User: The target is mitogen-activated protein kinase kinase kinase 5-like, from Amniota.

Target sequence: MKIETNRLLEELVQKEKELQALLCQAIEEKDQEIKHLKLKSQPIDIPGLPACHLNSPGANTEDSELTEWLRENGADEDTISRFLAEDYSLADVLYYVTRDDLKCLRLRGGMLCTLWKAITDFRDKQT

Starting nanobody, numbered sequentially along the chain: EVQLVESGGGLVQAGGSLRLSCVASGIPISTADIAWYRQPPGNERDWVATIVDHTTDYADSVKGRFTVSRDNAKNTLYLQMNSLEPEDTATYYCWDLENDIWGQGTLVTVSS

In silico complex, binder last:
């Protein structure tokens, strides 16, 4: 009875992890589709956004801004590399990234919490 | 609707142990992503421990001494604190990452 219960609990946790991996994959596929659609769209003048966000070939300025912000919040080089691999801009992170998006980066829990708190604190001040 | 209530704080001598509780209402603790933070007197809140997607992580300063666990029947998250040091003196909070909800805190004082 107790051995069977422990086995069932382990199976449930494993299945939940598998479902989470599938969700992250689906989110990544949807994010890539959204990025593809953004590249096909005409640039839009958005008040308050840097022009380099919309028009920078190579995106070095956007990478530098994001990298600096991440380092200010304690990110290590591995964390920075994971963000850059997803082609996030700093504006994407501050305004649009969700908690599920961050979880798909597979960060340590402490780094996830620190960055999510920094994002939510930023967003709270926008009101 | 969503509420977190911490308890179990108190005065303990260095080397002692305490177990903190974070009782959740309005969310199931079994699927919640929760972090423990602490605020030493006169300082900002520091991250202590996290449970996200059933994976725990700990700040280096508490690793090996603190343990997070869930009791789903009581909808409660625990922080077991062993080998306490005076530097662990703080108000301890739990934080629900999804809803951005904090508990009221529970004070832990570790005397030398």
């Amino acid at each position: 009875m107790k051995i069977e219960t422990n086995r069932l609990l382990e199976e449930l946790v494993q299945k939940e992890k598998e479902l989470q991996a599938l969700l992250c994959q689906a989110i990544e596929e949807k994010d890539q589709e959204i990025k593809h659609l953004k590249l096909k769209s005409q640039p839009i003048d958005i008040p308050g956004l840097p022009a380099c966000h919309l028009n920078s070939p190579g995106a070095n300025t956007e990478d530098s801004e994001l990298t600096e912000w991440l380092r200010e919040n304690g990110a290590d080089e591995d964390t920075i590399s994971r963000f850059l691999a997803e082609d996030y801009s700093l504006a994407d992170v501050l305004y649009y990234v969700t908690r599920d998006d961050l979880k798909c980066l597979r960060l340590r829990g402490g780094m996830l919490c620190t960055l999510w708190k920094a994002i939510t604190d930023f967003r709270d001040k926008q009101t | 609707e969503v509420q977190l209530v911490e308890s179990g704080g108190g005065l303990v001598q260095a080397g002692g142990s305490l177990r903190l509780s974070c009782v959740a209402s309005g969310i199931p603790i079994s699927t919640a992503d929760i972090a423990w933070y602490r605020q030493p007197p006169g300082n900002e809140r520091d991250w202590v421990a996290t449970i996200v997607d059933h994976t725990t992580d700990y700040a280096d300063s508490v690793k090996g001494r603190f343990t997070v666990s869930r009791d789903n029947a009581k909808n409660t998250l625990y922080l077991q604190m062993n080998s306490l040091e005076p530097e662990d003196t703080a108000t301890y909070y739990c934080w629900d990452l999804e809803n951005d909800i904090w508990g009221q805190g529970t004070l832990v004082t570790v005397s030398s």

Expert: All structures and outcomes here come from a structure prediction model rather than from measurement, so real binding may differ.

User: The first step makes two swaps in the nanobody's CDR2, D53P and D57A. What happens?

Expert: Predicted binding is much weaker, and the model finds no reliable pose. In the starting design, Asp53 forms a salt bridge with the target's Lys103 and rests against its Gln20. Asp57 pairs with the target's Arg108, lies against Gly109 and hydrogen-bonds to the backbone of Gly110. Both swaps remove a negative charge facing a positive one, and proline also restricts the backbone, so either could be responsible. The starting design remains the template, the best so far, on which the next swaps are made.

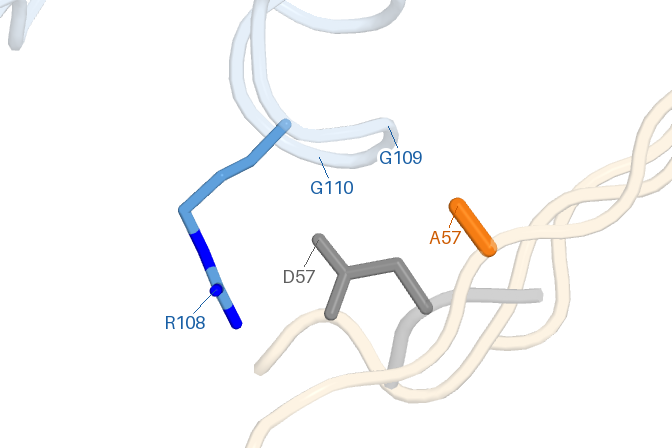
D57A beside the target's Arg108, Gly109 and Gly110, with the old side chain in gray, the new one in orange and target residues in blue. The close-ups each come from a single predicted structure, whose polar contacts are dashed; some don't hold up in repeat predictions, and the text doesn't count them.

User: What about L97V alone, in CDR3?

Expert: It leaves predicted binding far weaker, with no trustworthy placement on the target. The binder's Leu97 nestles against the target's Cys113 and Trp116, and its backbone hydrogen-bonds to that tryptophan. Valine is also hydrophobic, but it is shorter and branches next to the backbone. It probably cannot fill the same space or hold the loop in the same shape. Leucine stays.

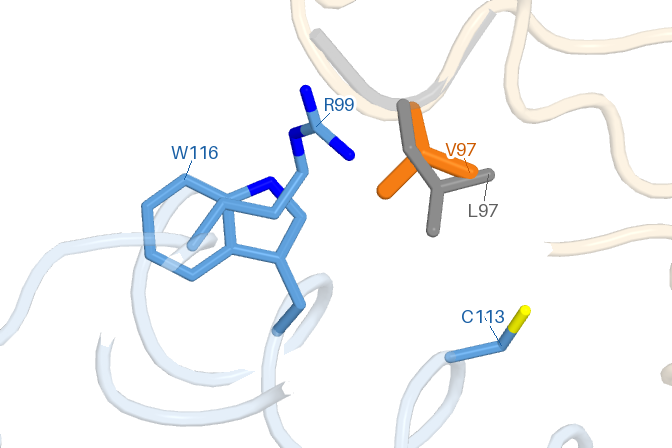
L97V overlaid on the template's pose, near the target's Arg99, Cys113 and Trp116.

User: And A35R in CDR1, with W95Y and L97T in CDR3?

Expert: Predicted binding is much weaker here too, and no pose is dependable. The binder's Ala35 only grazes the target's Cys113, while Trp95 covers Cys113, Trp116 and Lys117, alongside Leu97. The swaps shrink both large hydrophobic side chains and bring a long, charged one close by. Threonine shares valine's short, branched shape, so it might be enough to explain the loss, but this step cannot separate the three.

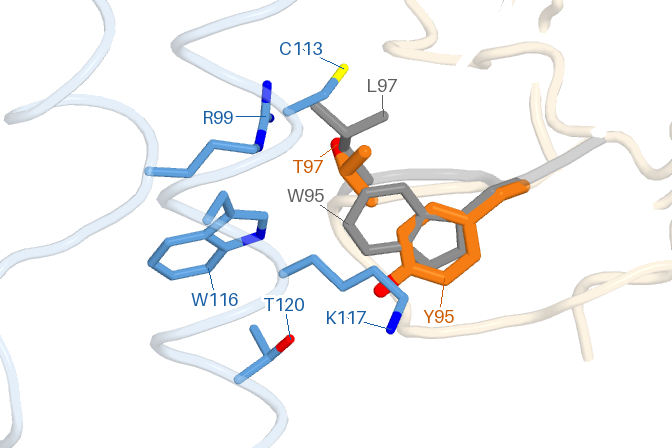
W95Y and L97T overlaid on the template's pose, with the target's Cys113, Trp116 and Lys117 among the residues drawn.

User: How do H54D in CDR2 and E98D in CDR3 fare?

Expert: Predicted binding is stronger, and this design becomes the template. His54 hydrogen-bonds to the target's Glu16 and leans on it, whereas Asp54 forms a salt bridge with the neighboring Lys17. At binder position 98, the shorter aspartate keeps glutamate's salt bridge to the target's Arg99. Elsewhere, the binder's Thr31 now meets the target's Val13, and its Asp33 and Leu97 settle against Arg99. The gain may come from the new charge pair, a closer fit, or both.

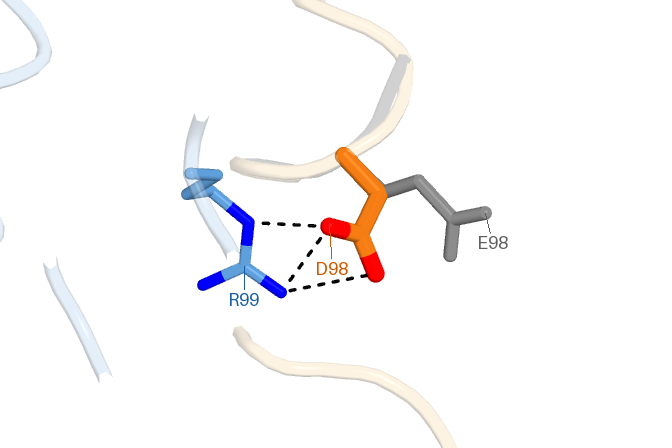
E98D beside the target's Arg99, with the old binder overlaid on the new pose.

User: Next come T31I in CDR1, and D57M and Y58Q in CDR2.

Expert: This combination makes predicted binding weaker, so it is not carried forward. Ile31 touches the target's Val13 just as threonine does. Met57 still lies against the target's Gly109, but loses aspartate's salt bridge to Arg108 and its hydrogen bonds to the backbone of Gly109 and Gly110. Gln58 gives up tyrosine's faint contact with Arg108, and the binder's Trp95 slips off Cys113. The lost polar bonds at position 57 look the likeliest cause, though that swap is not isolated.

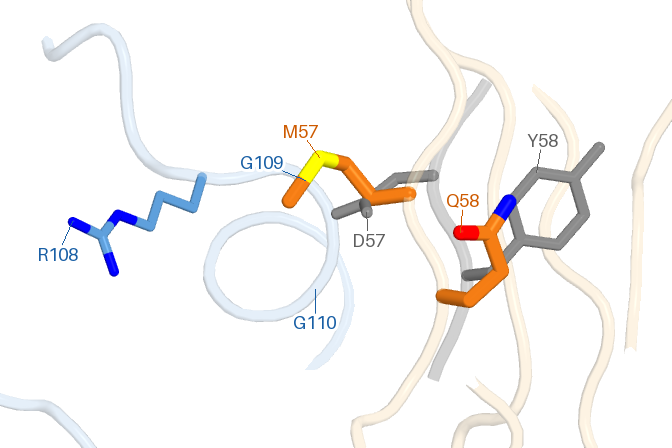
D57M and Y58Q near the target's Arg108, Gly109 and Gly110.

User: What does T50V do by itself in CDR2?

Expert: It gives stronger predicted binding and joins the template. Threonine and valine both sit against the target's Gly109 and Cys113, so the contact partners do not explain the gain. The side chains are nearly the same shape, but valine has a methyl where threonine has a hydroxyl. A reasonable inference is that this largely nonpolar spot favors a group that needs no hydrogen-bond partner when covered.

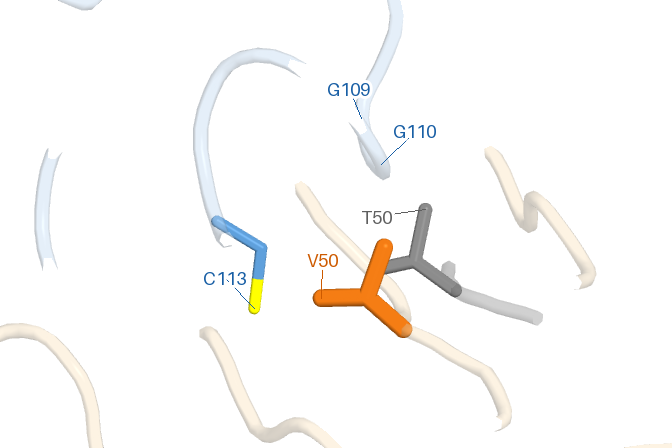
T50V next to the target's Gly109, Gly110 and Cys113.

User: Suppose three of the binder's aspartates change together: D53G, D57S and D100S.

Expert: The result is weaker predicted binding, and the template stands. Gly53 loses the salt bridge to the target's Lys103. Ser57 merely brushes Gly109, without aspartate's bonds to Arg108 and the Gly110 backbone. In CDR3, Ser100 removes a negative charge near the target's Asp124 and lightly touches Thr120. The binder's Trp47 gains contact with Gly109, while its Val52 leaves Leu112. Any relief of charge repulsion seems to be outweighed by the losses in CDR2.

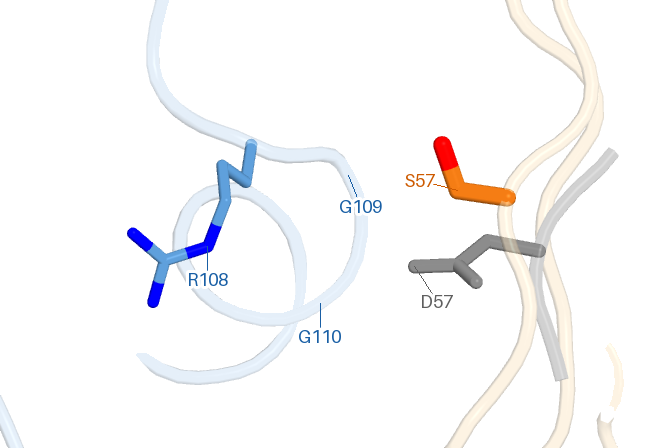
D57S alongside the target's Arg108, Gly109 and Gly110.

User: What if D53Y is paired with D57A?

Expert: Predicted binding becomes far weaker, with no settled pose. As in the first step, the binder gives up its salt bridges to the target's Lys103 and Arg108, and alanine's side chain cannot hydrogen-bond to the Gly110 backbone. D57A is common to both steps, which casts suspicion on it, but a bulky tyrosine at 53 could also contribute.

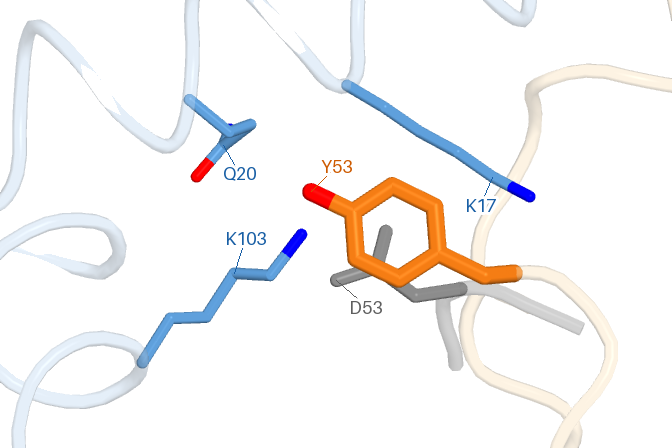
D53Y overlaid on the template's pose, near the target's Lys17, Gln20 and Lys103.

User: How about P28S in CDR1, with V50T and D54G in CDR2?

Expert: Weaker binding is predicted, so none of these is kept. Pro28 rests on the target's Leu9, while serine makes no lasting contact. Thr50 keeps Gly109 but loses valine's contact with Cys113. Asp54 only skims the target's Lys17 in this template, and glycine loses even that. Since V50T undoes a swap that helps on its own, it probably accounts for some of the drop.

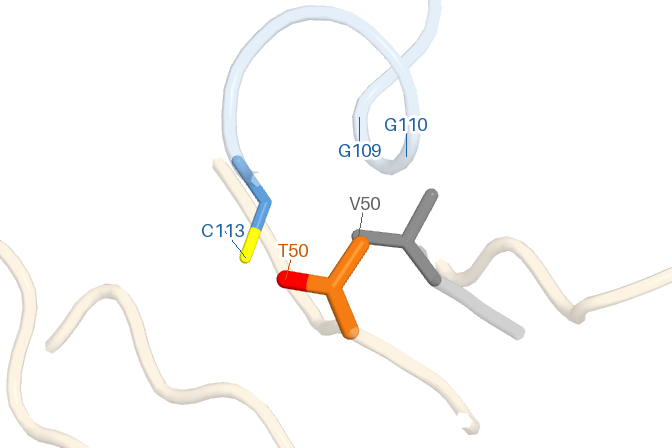
V50T beside the target's Gly109, Gly110 and Cys113.

User: And D33Q in CDR1 together with D57Y?

Expert: Predicted binding ends up much weaker, and the model cannot place the binder with any certainty. The binder's Asp33 forms salt bridges with the target's Arg99 and Lys103, which neutral glutamine cannot do. Tyr57 puts a large ring where a small carboxylate meets the target's Arg108 and the backbone beside it. Each swap plausibly removes an anchor, but their shares are unknown.

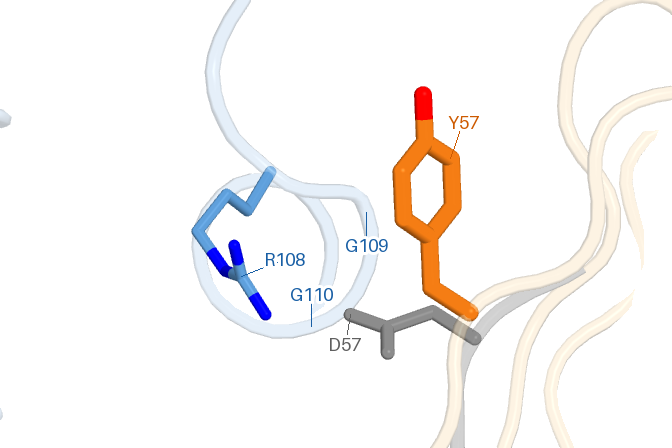
D57Y near the target's Arg108, Gly109 and Gly110.

User: What comes of two tryptophans, A35W and D98W?

Expert: They make predicted binding far weaker, without a credible pose. The binder's Ala35 is just within reach of the target's Cys113, and there may be no room for a large ring there. Trp98 gives up aspartate's salt bridge to the target's Arg99 and adds bulk too. Crowding is a plausible cause, though no reliable structure shows it.

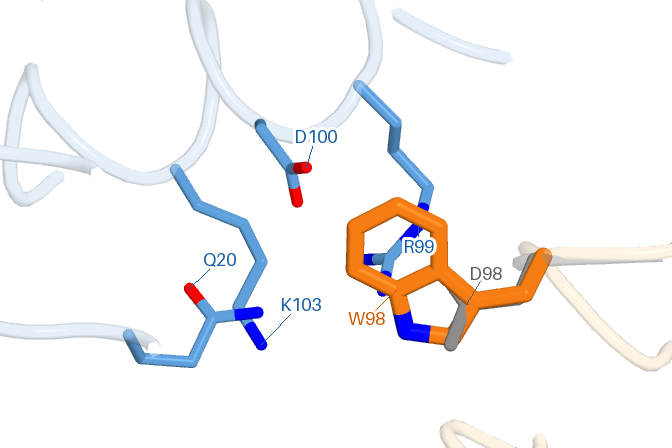
D98W overlaid on the template's pose, near the target's Gln20, Arg99, Asp100 and Lys103.

User: Now P28S again, this time with D98L and D100T in CDR3?

Expert: Predicted binding comes out stronger, and all three swaps enter the template. Leu98 trades the salt bridge for a place against the target's Arg99, whose long side chain offers nonpolar surface, so an acid is not required there. Thr100 removes the like charge near the target's Asp124 and fits against Trp116 and Thr120. Ser28 loses proline's contact with Leu9 and only grazes Val13.

The binder's Leu97 also gains the target's Leu112, and its Asp33 shifts from lying against Arg99 to Lys103 while keeping both salt bridges. Less repulsion and a better fit in CDR3 would explain the result, but no single swap can be credited.

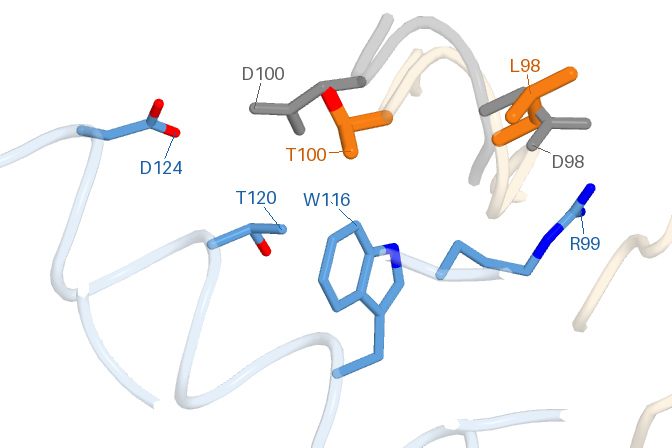
D100T and D98L with the target's Arg99, Trp116, Thr120 and Asp124.

User: What does L97Y do alone?

Expert: Much weaker binding is predicted, and no convincing pose remains. The binder's Leu97 now fits among the target's Leu112, Cys113 and Trp116, still with its backbone hydrogen bond to Trp116. Tyrosine is longer, flatter and polar at the tip. Since the smaller valine also fares badly, this site appears to want leucine's particular size and shape. Leucine is retained.

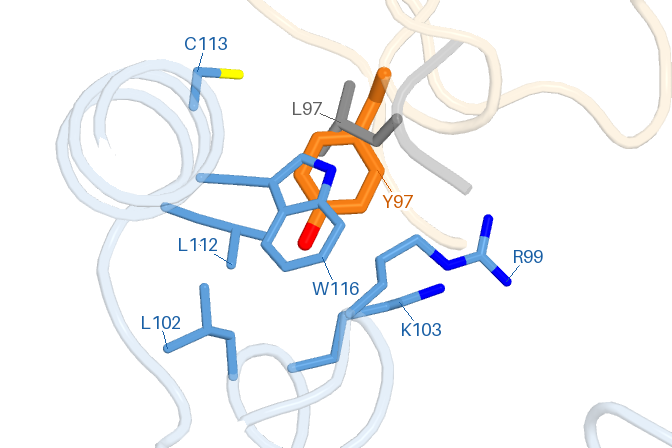
L97Y among target residues including Leu112, Cys113 and Trp116.

User: And D53Y on its own?

Expert: Predicted binding is essentially unchanged, so the template keeps Asp53. Tyrosine loses the salt bridge to the target's Lys103, but lies along Lys103 and Arg106 and hydrogen-bonds to the backbone of Leu107. The binder's Val52 also gains contact with Lys103. These contacts seem to make up for the lost charge pair. That points to D57A as the main problem in the earlier pairing, although the template has changed since then.

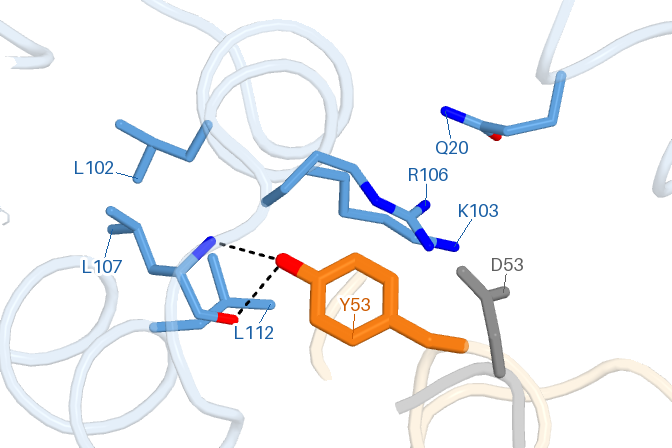
D53Y with target residues including Lys103, Arg106 and Leu107.

User: What about S28Y, T31W and D33Q, all in CDR1?

Expert: With these, predicted binding is far weaker and the pose is unresolved. The binder's Ser28 and Thr31 are small residues near the target's Val13, and aromatic rings might crowd that helix. Gln33 again forfeits the salt bridges to the target's Arg99 and Lys103. Both designs carrying D33Q lose their pose, which suggests that the aspartate matters, though neither tests it alone.

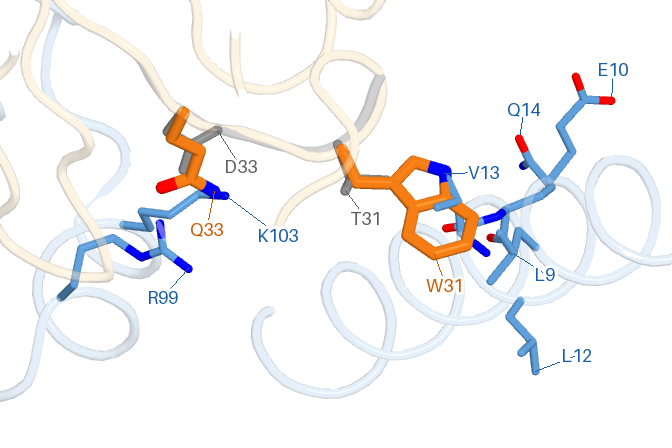
D33Q and T31W overlaid on the template's pose, with target residues including Val13, Arg99 and Lys103.

User: And S28N, S30H and T31R in the same loop?

Expert: Predicted binding stays about level, and the template is unchanged. Asn28 loses serine's slight contact with the target's Val13. His30 brushes the target's Glu16, where serine skims Val13 and Lys17. Arg31 exchanges threonine's contact with Val13 for a salt bridge to Glu16. This edge of the interface seems to accept different polar side chains, and a new salt bridge need not bring a net gain.

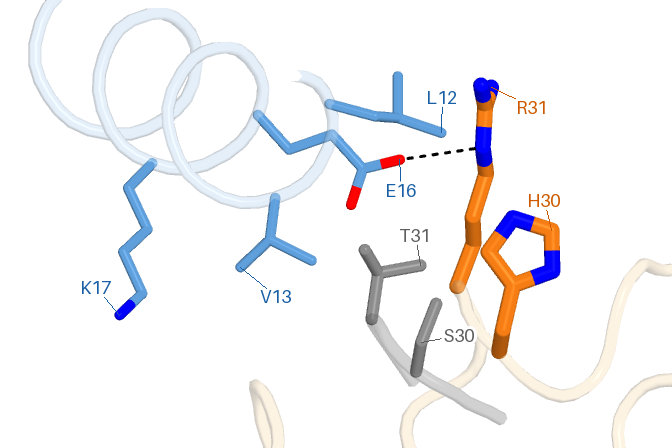
T31R and S30H near the target's Leu12, Val13, Glu16 and Lys17.

User: Which design is best overall, and what does this target want from a binder?

Expert: The best is the template carrying P28S, T50V, H54D, E98L and D100T. Its predicted binding is much stronger than the starting design's, and its modelled interface is confident.

Final sequence: EVQLVESGGGLVQAGGSLRLSCVASGISISTADIAWYRQPPGNERDWVAVIVDDTTDYADSVKGRFTVSRDNAKNTLYLQMNSLEPEDTATYYCWDLLNTIWGQGTLVTVSS

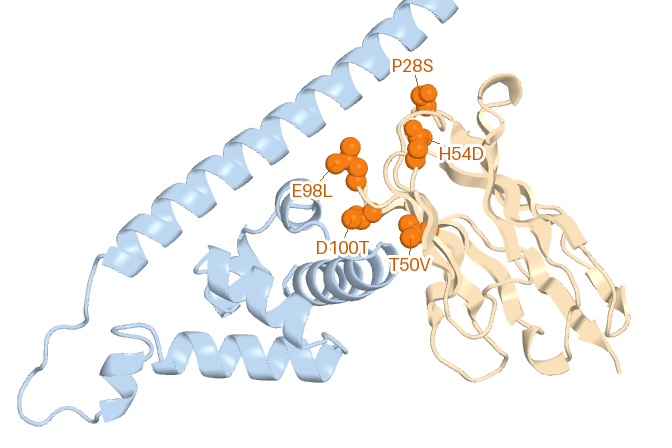
The final complex, with the target in pale blue, the binder in pale orange and side chains that differ from the start as orange spheres.

The predictions favor a closely fitted hydrophobic center on the target's Gly109, Gly110, Leu112, Cys113, Trp116 and Lys117. The clearest preferences, both from single swaps, are leucine at binder position 97 and valine over threonine at 50. The binder's Val52, Trp95 and framework residues Tyr37, Trp47 and Trp102 complete that surface, though none is tested alone.

Around it, the predictions favor acids facing the target's basic residues, especially Asp33 toward Arg99 and Lys103, and Asp57 toward Arg108 and the adjoining glycine backbone. Every design replacing either has weaker predicted binding, always alongside other swaps. Asp54 pairs with the target's Lys17, while binder position 53 accepts aspartate or tyrosine. Leu98 against the target's Arg99 and a neutral Thr100 against Trp116 and Thr120 are favored as part of one combination, and positions 28, 30 and 31 tolerate some polar variation.

The predictions argue against valine or tyrosine at 97 and, less conclusively, against bulky residues at 35, an acid at 100 near the target's Asp124, and losing the negative charge at 33 or 57.